Mutations in a minibinder designed against a TraB family protein

The target was a TraB family protein from Euryarchaeota.

Target sequence: MKEFLKVGDTNYIILGTAHVYEKSVIEVREAIREEKPDIVALELDPARLDALLHNDDRKPTLREMKDFGFKNALLLLFMSYLQKKISSDTGIMAGREMIEAAVEARSLGIPVALIDRDLRVTIQKLLEKVGFKEKVMILKDAILPDKEYSIDYVYENPVELVHEIKERYPFIFEVLVDERDRFMAENLKRIQKKKVLAIVGAGHVSGIKRYLGETDV

Starting binder sequence: SSLFEEFAEELEELLDEIFEEIDEDDDDLSDEEKELKKAYAREQVDEILSIFYDYYEGRLTFSELLDALDEFRERKKNGEEQYRELVDEIRQ

This is the structural model for those sequences.
Amino acid sequence: MKEFLKVGDTNYIILGTAHVYEKSVIEVREAIREEKPDIVALELDPARLDALLHNDDRKPTLREMKDFGFKNALLLLFMSYLQKKISSDTGIMAGREMIEAAVEARSLGIPVALIDRDLRVTIQKLLEKVGFKEKVMILKDAILPDKEYSIDYVYENPVELVHEIKERYPFIFEVLVDERDRFMAENLKRIQKKKVLAIVGAGHVSGIKRYLGETDV
Amino acid sequence: SSLFEEFAEELEELLDEIFEEIDEDDDDLSDEEKELKKAYAREQVDEILSIFYDYYEGRLTFSELLDALDEFRERKKNGEEQYRELVDEIRQ
């Protein structure tokens, strides 16, 4: 899925990747070759890049949560479930298509920018938003037999899952989606190039486009 | 370990709140149905505590913890069917 937006003198092309690794790699390579951007911006941070390069774990988010999970078991319980649901639909290691994008761009002499927020900062902000009421809702999802409290019944695709997360767990959406969309959009605005190809997960496309289009009011 | 004890105490406090919410649901459940729901919830909490106890004691690696949590979720789905059968029996 490609979205086009011109802001000032900059043309942004926002490519939303599917969770199917093989198709995502093909889409990324074709987009870079076709669009020939001045720079490729990736939904990736240095810590996640390091994790992927070591090829230790297909779930870098959960690996980064290891130390937090040891101290914050309830959050680990919820996030491991959420991460598994997204990953189980694809059966591929999350984020590796971003490495392939970086390799392709560099082979063509195109610079690469990492525009995502440090994962450890994201986790810390999530912990700051999770109070008693939020913890009660998380535990209900894990222990009650009621279908209406379980995301198992609504996770058919990533867009539908993101929508349900936004409605049921607005604090999760705020930290993991909305704030990251704003952060990435601000990084994209700082790129002083005429043609920018941003490669992000499909769930971030609309939010990034919205924040890129915002005027100071 | 003290981290496990902190987690267990927090989980019990949260469970107490959930039990109060179940009791306040007057429109849908009889007293017997409420007690059955609490018993089901207690069973799930006990399984979670057992898994994390093993992790904090060093008997599970991080990867094994994630696998145990996946298995727990599958057992929970199966247990939901059994729970609903018991509710149906009570209502008859």

All structures and binding effects described here were predicted by computation, and none was measured.

Round 1. R73Y, in binder helix 3, raised predicted affinity. The arginine had hydrogen-bonded to target S80 and rested against Y81. The tyrosine touched both, reached target L77, K84 and A142, and formed a hydrogen bond to the L77 backbone, although binder K37 lost contact with target P145. An aromatic ring probably filled this largely nonpolar site better, and spared it a positive charge near target K84. The R73Y design became the incumbent.

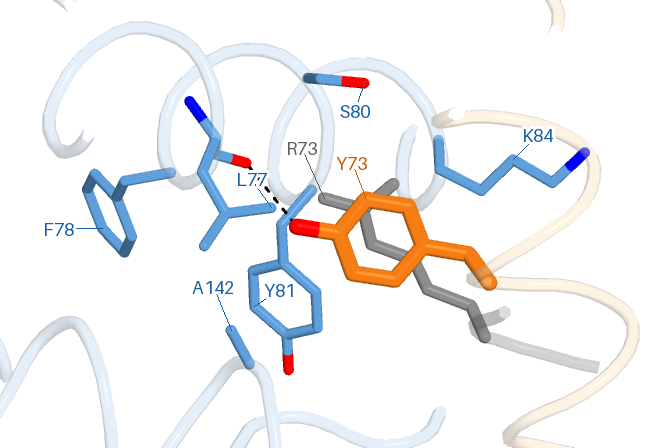
R73Y beside target L77, S80, Y81, K84 and A142, with the old side chain in gray, the new one in orange and target residues in blue. Here and below, any dashes link polar atoms that lie close in one sampled model; a bond that most other predictions lack is treated as absent in the text.

Round 2. With E74D, also in helix 3, the score was essentially level with the incumbent's. The glutamate had lain against target K84 and formed a salt bridge with it. The shorter aspartate gave up the packing but kept the bridge, suggesting that the extra length mattered little. E74 was retained.

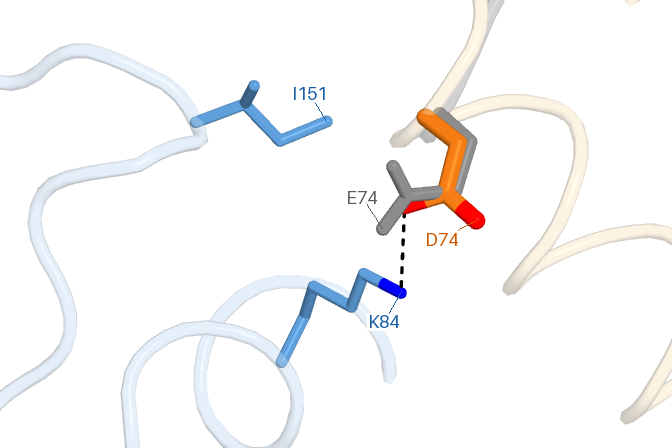
E74D with target K84 and I151.

Round 3. The charge reversal E80R, in helix 3, left predicted affinity about the same. The glutamate had touched target P145 and hydrogen-bonded to the backbone of D146, close to that residue's like charge. The arginine stayed against P145, hydrogen-bonded to target S150 and formed a salt bridge with D152. Elsewhere, target D146 gained a bridge to binder K37 but also an acidic neighbor in binder D26. These exchanges may have offset one another, and the mutation was not kept.

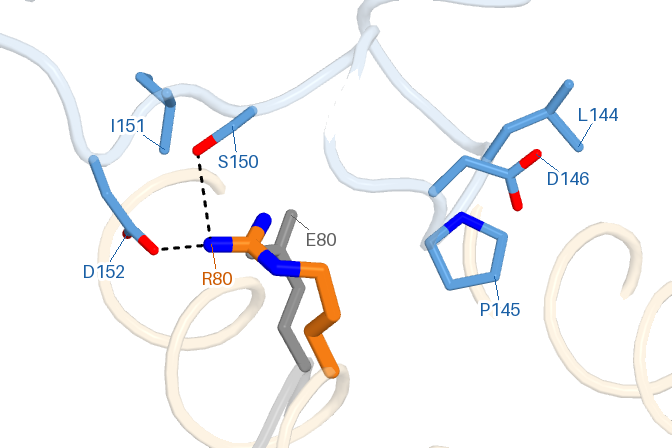
E80R with target P145, D146, S150 and D152.

Round 4. K76R, in helix 3, was neither superior nor inferior by the score. Both side chains met target A142 and I143 and hydrogen-bonded to the L144 backbone. The arginine added bonds to the backbones of target D141 and A142 and touched I151, but lacked the lysine's salt bridge to D146, while binder V45 lost target I143. Either basic residue seemed to suit these backbone carbonyls, and K76 stayed.

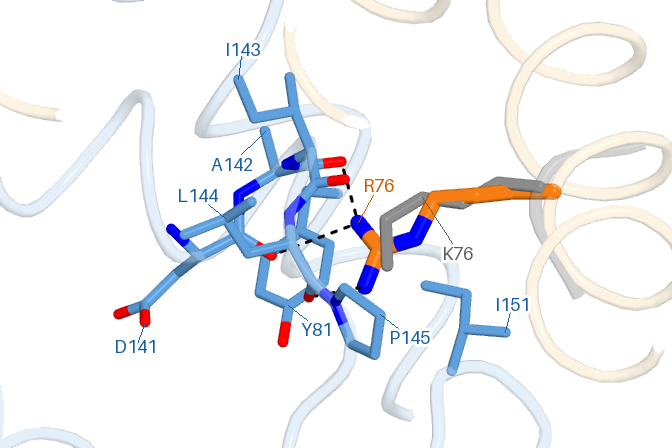
K76R with target D141, A142, I143, L144 and I151.

Round 5. Predicted affinity hardly moved with R84Q, further along helix 3. The arginine had only grazed target P145 and D146, and the glutamine made similarly faint contact with target K147. A positive charge appeared dispensable at this edge of the interface. The incumbent was unchanged.

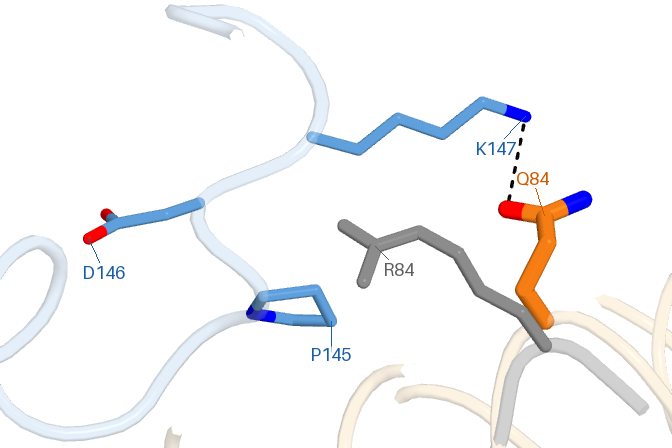
R84Q with target P145, D146 and K147.

Round 6. D70P, in helix 3, scored on a par with the incumbent. The aspartate's salt bridge, to target K59 in this comparison, gave way to a glancing contact between the proline and target S80. Several other contacts shifted, with binder F62, for example, moving from target L62 to F68. Proline usually strains a helix, and the contacts did not explain why it was tolerated here. It was not carried forward.

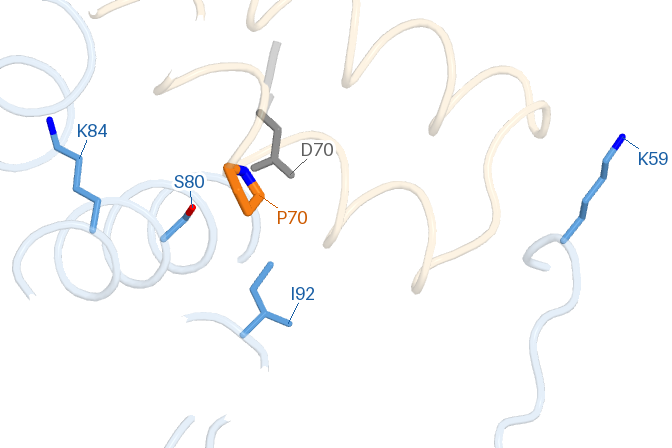
D70P with target K59, S80 and K84.

Round 7. In binder helix 1, E17R had no appreciable effect on predicted affinity. Glutamate and arginine both lay against target F132 and V136. Since opposite charges served equally, the contact probably came from the hydrocarbon portion of each side chain. E17 remained.

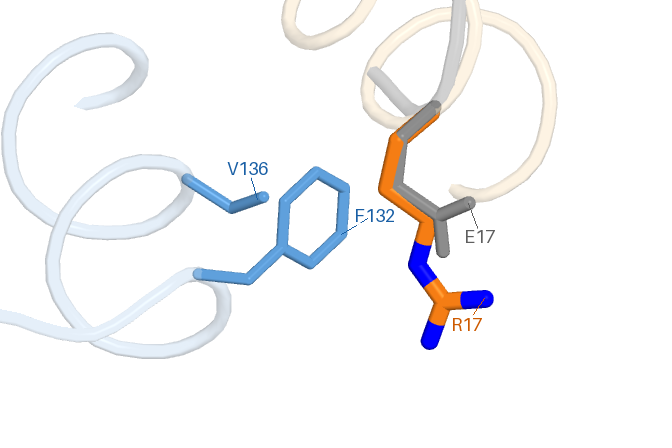
E17R with target F132 and V136.

Round 8. E10Q, in helix 1, left the score much as it was. The glutamate had contacted target K135 and formed a salt bridge with it, whereas the glutamine only brushed K135 and L74. The bridge apparently contributed little, as is common for ion pairs exposed to water. The mutation was set aside.

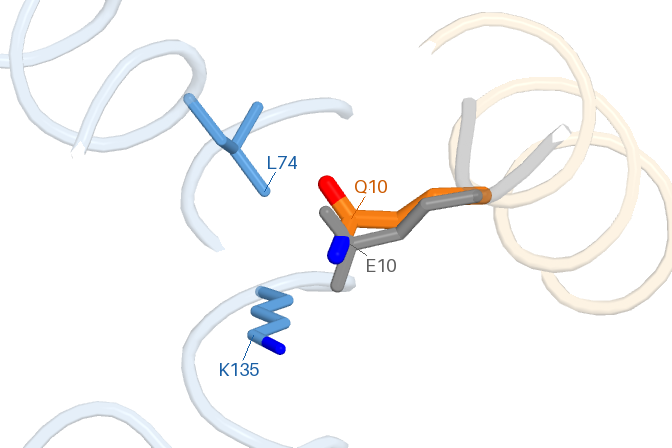
E10Q with target L74 and K135.

Round 9. Y40K, in binder helix 2, lowered predicted affinity. The tyrosine had covered L144 and P145 in a target loop, but the lysine found no lasting partner. Farther away, binder F62 lost target L62, R63 and K66, while binder Y55 gained contacts with M65 and K66. A flexible, charged chain was probably a poor substitute for a ring on the nonpolar loop residues. The incumbent stood.

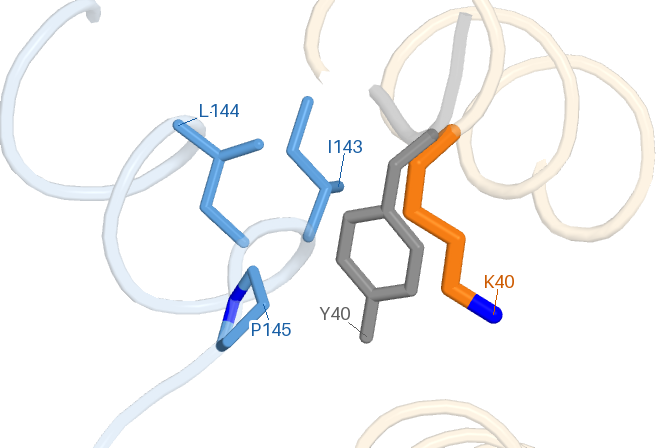
Y40K with target I143, L144 and P145.

Round 10. The F52M variant, altered in helix 2, was inferior by the score. The phenylalanine had rested against target A73, and the methionine touched both A73 and F70. Nearby hydrophobic contacts were rearranged: binder F7 lost target L74, and binder F62 exchanged target L62 and R63 for F68. The local contacts alone did not account for the decline, though the rigid ring may have helped position its neighbors. F52 was kept.

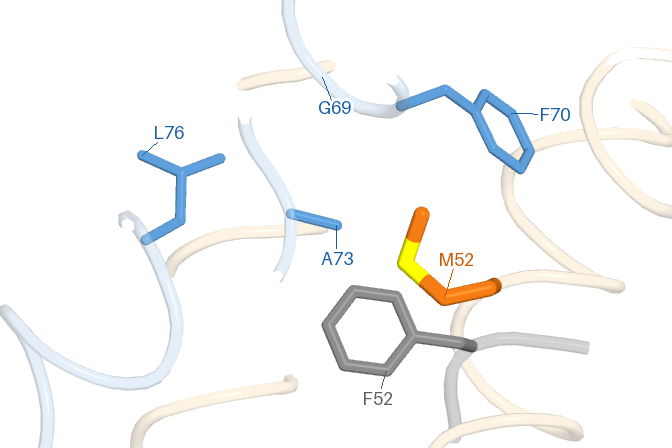
F52M with target F70 and A73.

Round 11. L3V, at the start of helix 1, gave about the same predicted affinity. Valine preserved the leucine's contact with target F70, so a smaller aliphatic group seemed sufficient there. The incumbent kept its leucine.

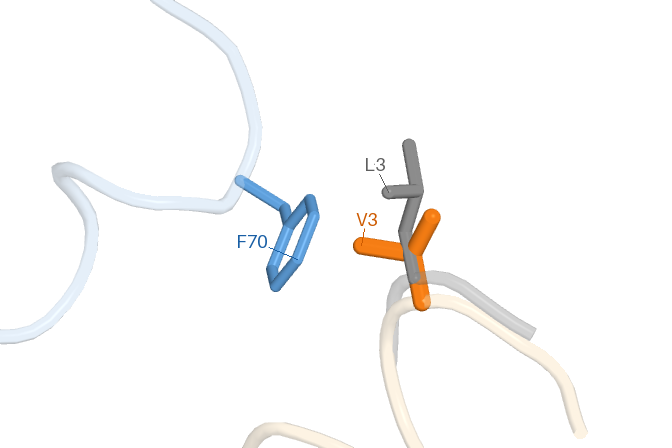
L3V with target F70.

Round 12. Y56A, in helix 2, made no real difference to the score. The alanine still touched target F70, as the tyrosine had, and binder F4 and F52 also came into contact with it. Those neighbors may have compensated for the missing ring. The mutation was not adopted.

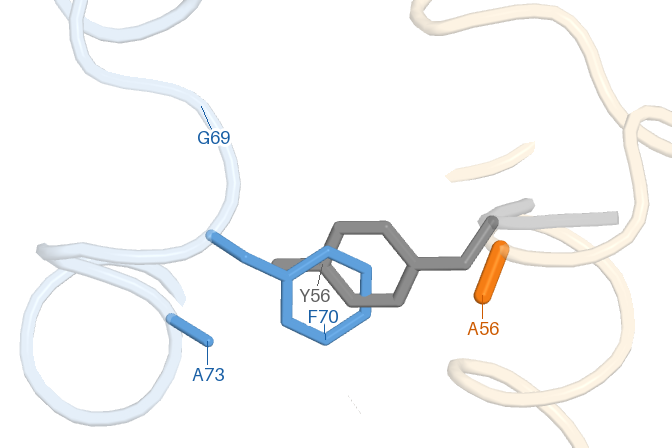
Y56A with target F70 and A73.

Round 13. Predicted affinity was higher with Y40F, in helix 2. The phenylalanine kept the tyrosine's contacts with target L144 and P145 and also engaged I143. Helix 1 contacts shifted too, with binder L3 moving from target F70 to M65 and K66, and binder E10 settling against F70. Taken with the lysine in round 9, this suggested that the loop favored a nonpolar ring, to which the hydroxyl added nothing useful. The design carrying R73Y and Y40F became the incumbent.

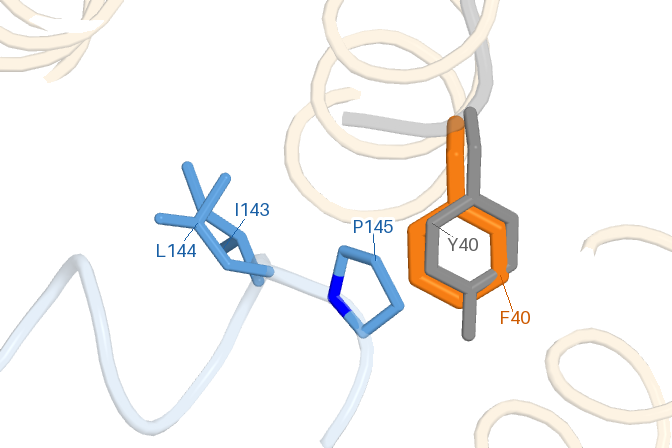
Y40F with target I143, L144 and P145.

Round 14. R84D, in helix 3, was far inferior by the score. The arginine had made only marginal contact with target D146, and the aspartate made none that persisted. Contacts also changed in helix 1, where binder L3 returned to target F70. Because glutamine had been tolerated, losing the arginine was an unlikely cause. Repulsion from target D146 and E148, or aspartate's poor helix propensity, was more plausible, although the contacts established neither. R84 was retained.

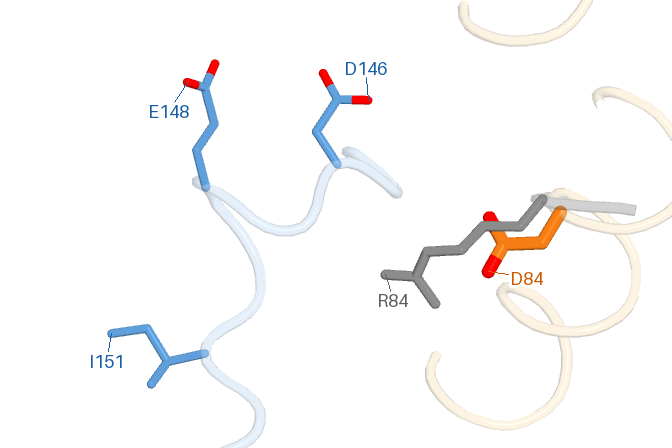
R84D with target D146 and E148.

Round 15. D70L, in helix 3, reduced predicted affinity. The aspartate had formed a salt bridge with target K84 in this incumbent, whereas the leucine only skimmed S80 and K84. Binder L11 and L14 also lost target F70, and binder L3 lost M65. Proline had removed the same charge at no cost in an earlier incumbent, so the lost bridge was not a sufficient explanation. A larger hydrophobic group at a polar site, or the helix 1 losses, may have contributed. D70 stayed.

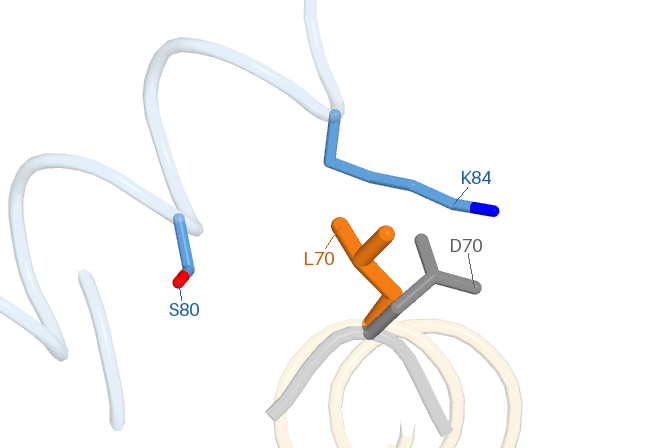
D70L with target S80 and K84.

Round 16. L69M, in helix 3, roughly matched the incumbent by the score. The methionine maintained the leucine's contacts with target L76 and L77 but not with S80. Preserving the hydrophobic contacts was apparently enough, and the mutation was not taken up.

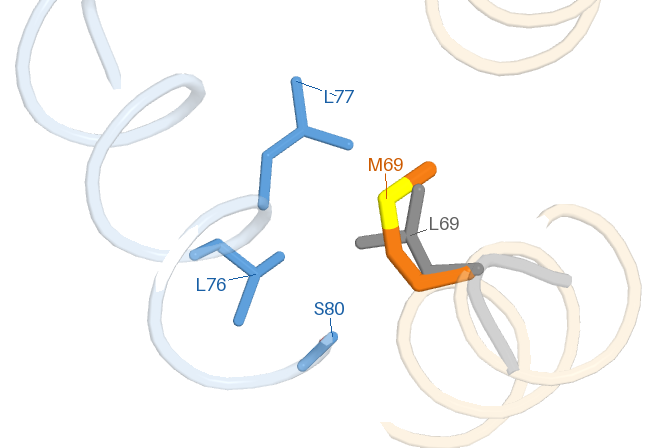
L69M with target L76, L77 and S80.

The best design overall carried R73Y and Y40F. It was far superior to the starting design by the score, and its interface was predicted with confidence.

Final binder sequence: SSLFEEFAEELEELLDEIFEEIDEDDDDLSDEEKELKKAFAREQVDEILSIFYDYYEGRLTFSELLDALDEFYERKKNGEEQYRELVDEIRQ

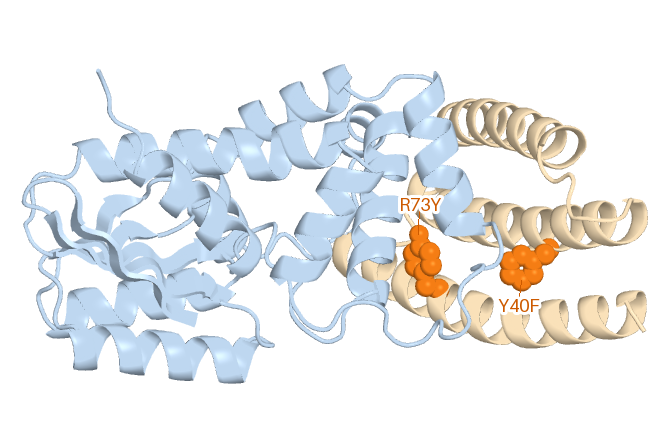
The final complex, with the target in pale blue, the binder in pale orange and the side chains that differ from the start as orange spheres.

For this target, the predictions favored aromatic side chains at three binder positions: tyrosine at 73, among target L77, S80, Y81, K84 and A142; phenylalanine at 40, over target I143, L144 and P145; and phenylalanine at 52, against target A73. Aliphatic residues suited binder position 69, beside target L76 and L77, and position 3, while a basic residue at 76 suited the target backbone around L144. Binder F7, L11, L14 and I18 covered a hydrophobic surface that included target F70, F132 and L139, but were not varied.

Charge mattered little at binder positions 10, 17 and 80, and either acid served at 74, opposite target K84. The predictions argued against lysine at binder position 40, methionine at 52, leucine at 70 and, most strongly, aspartate at 84, near the target's acidic loop.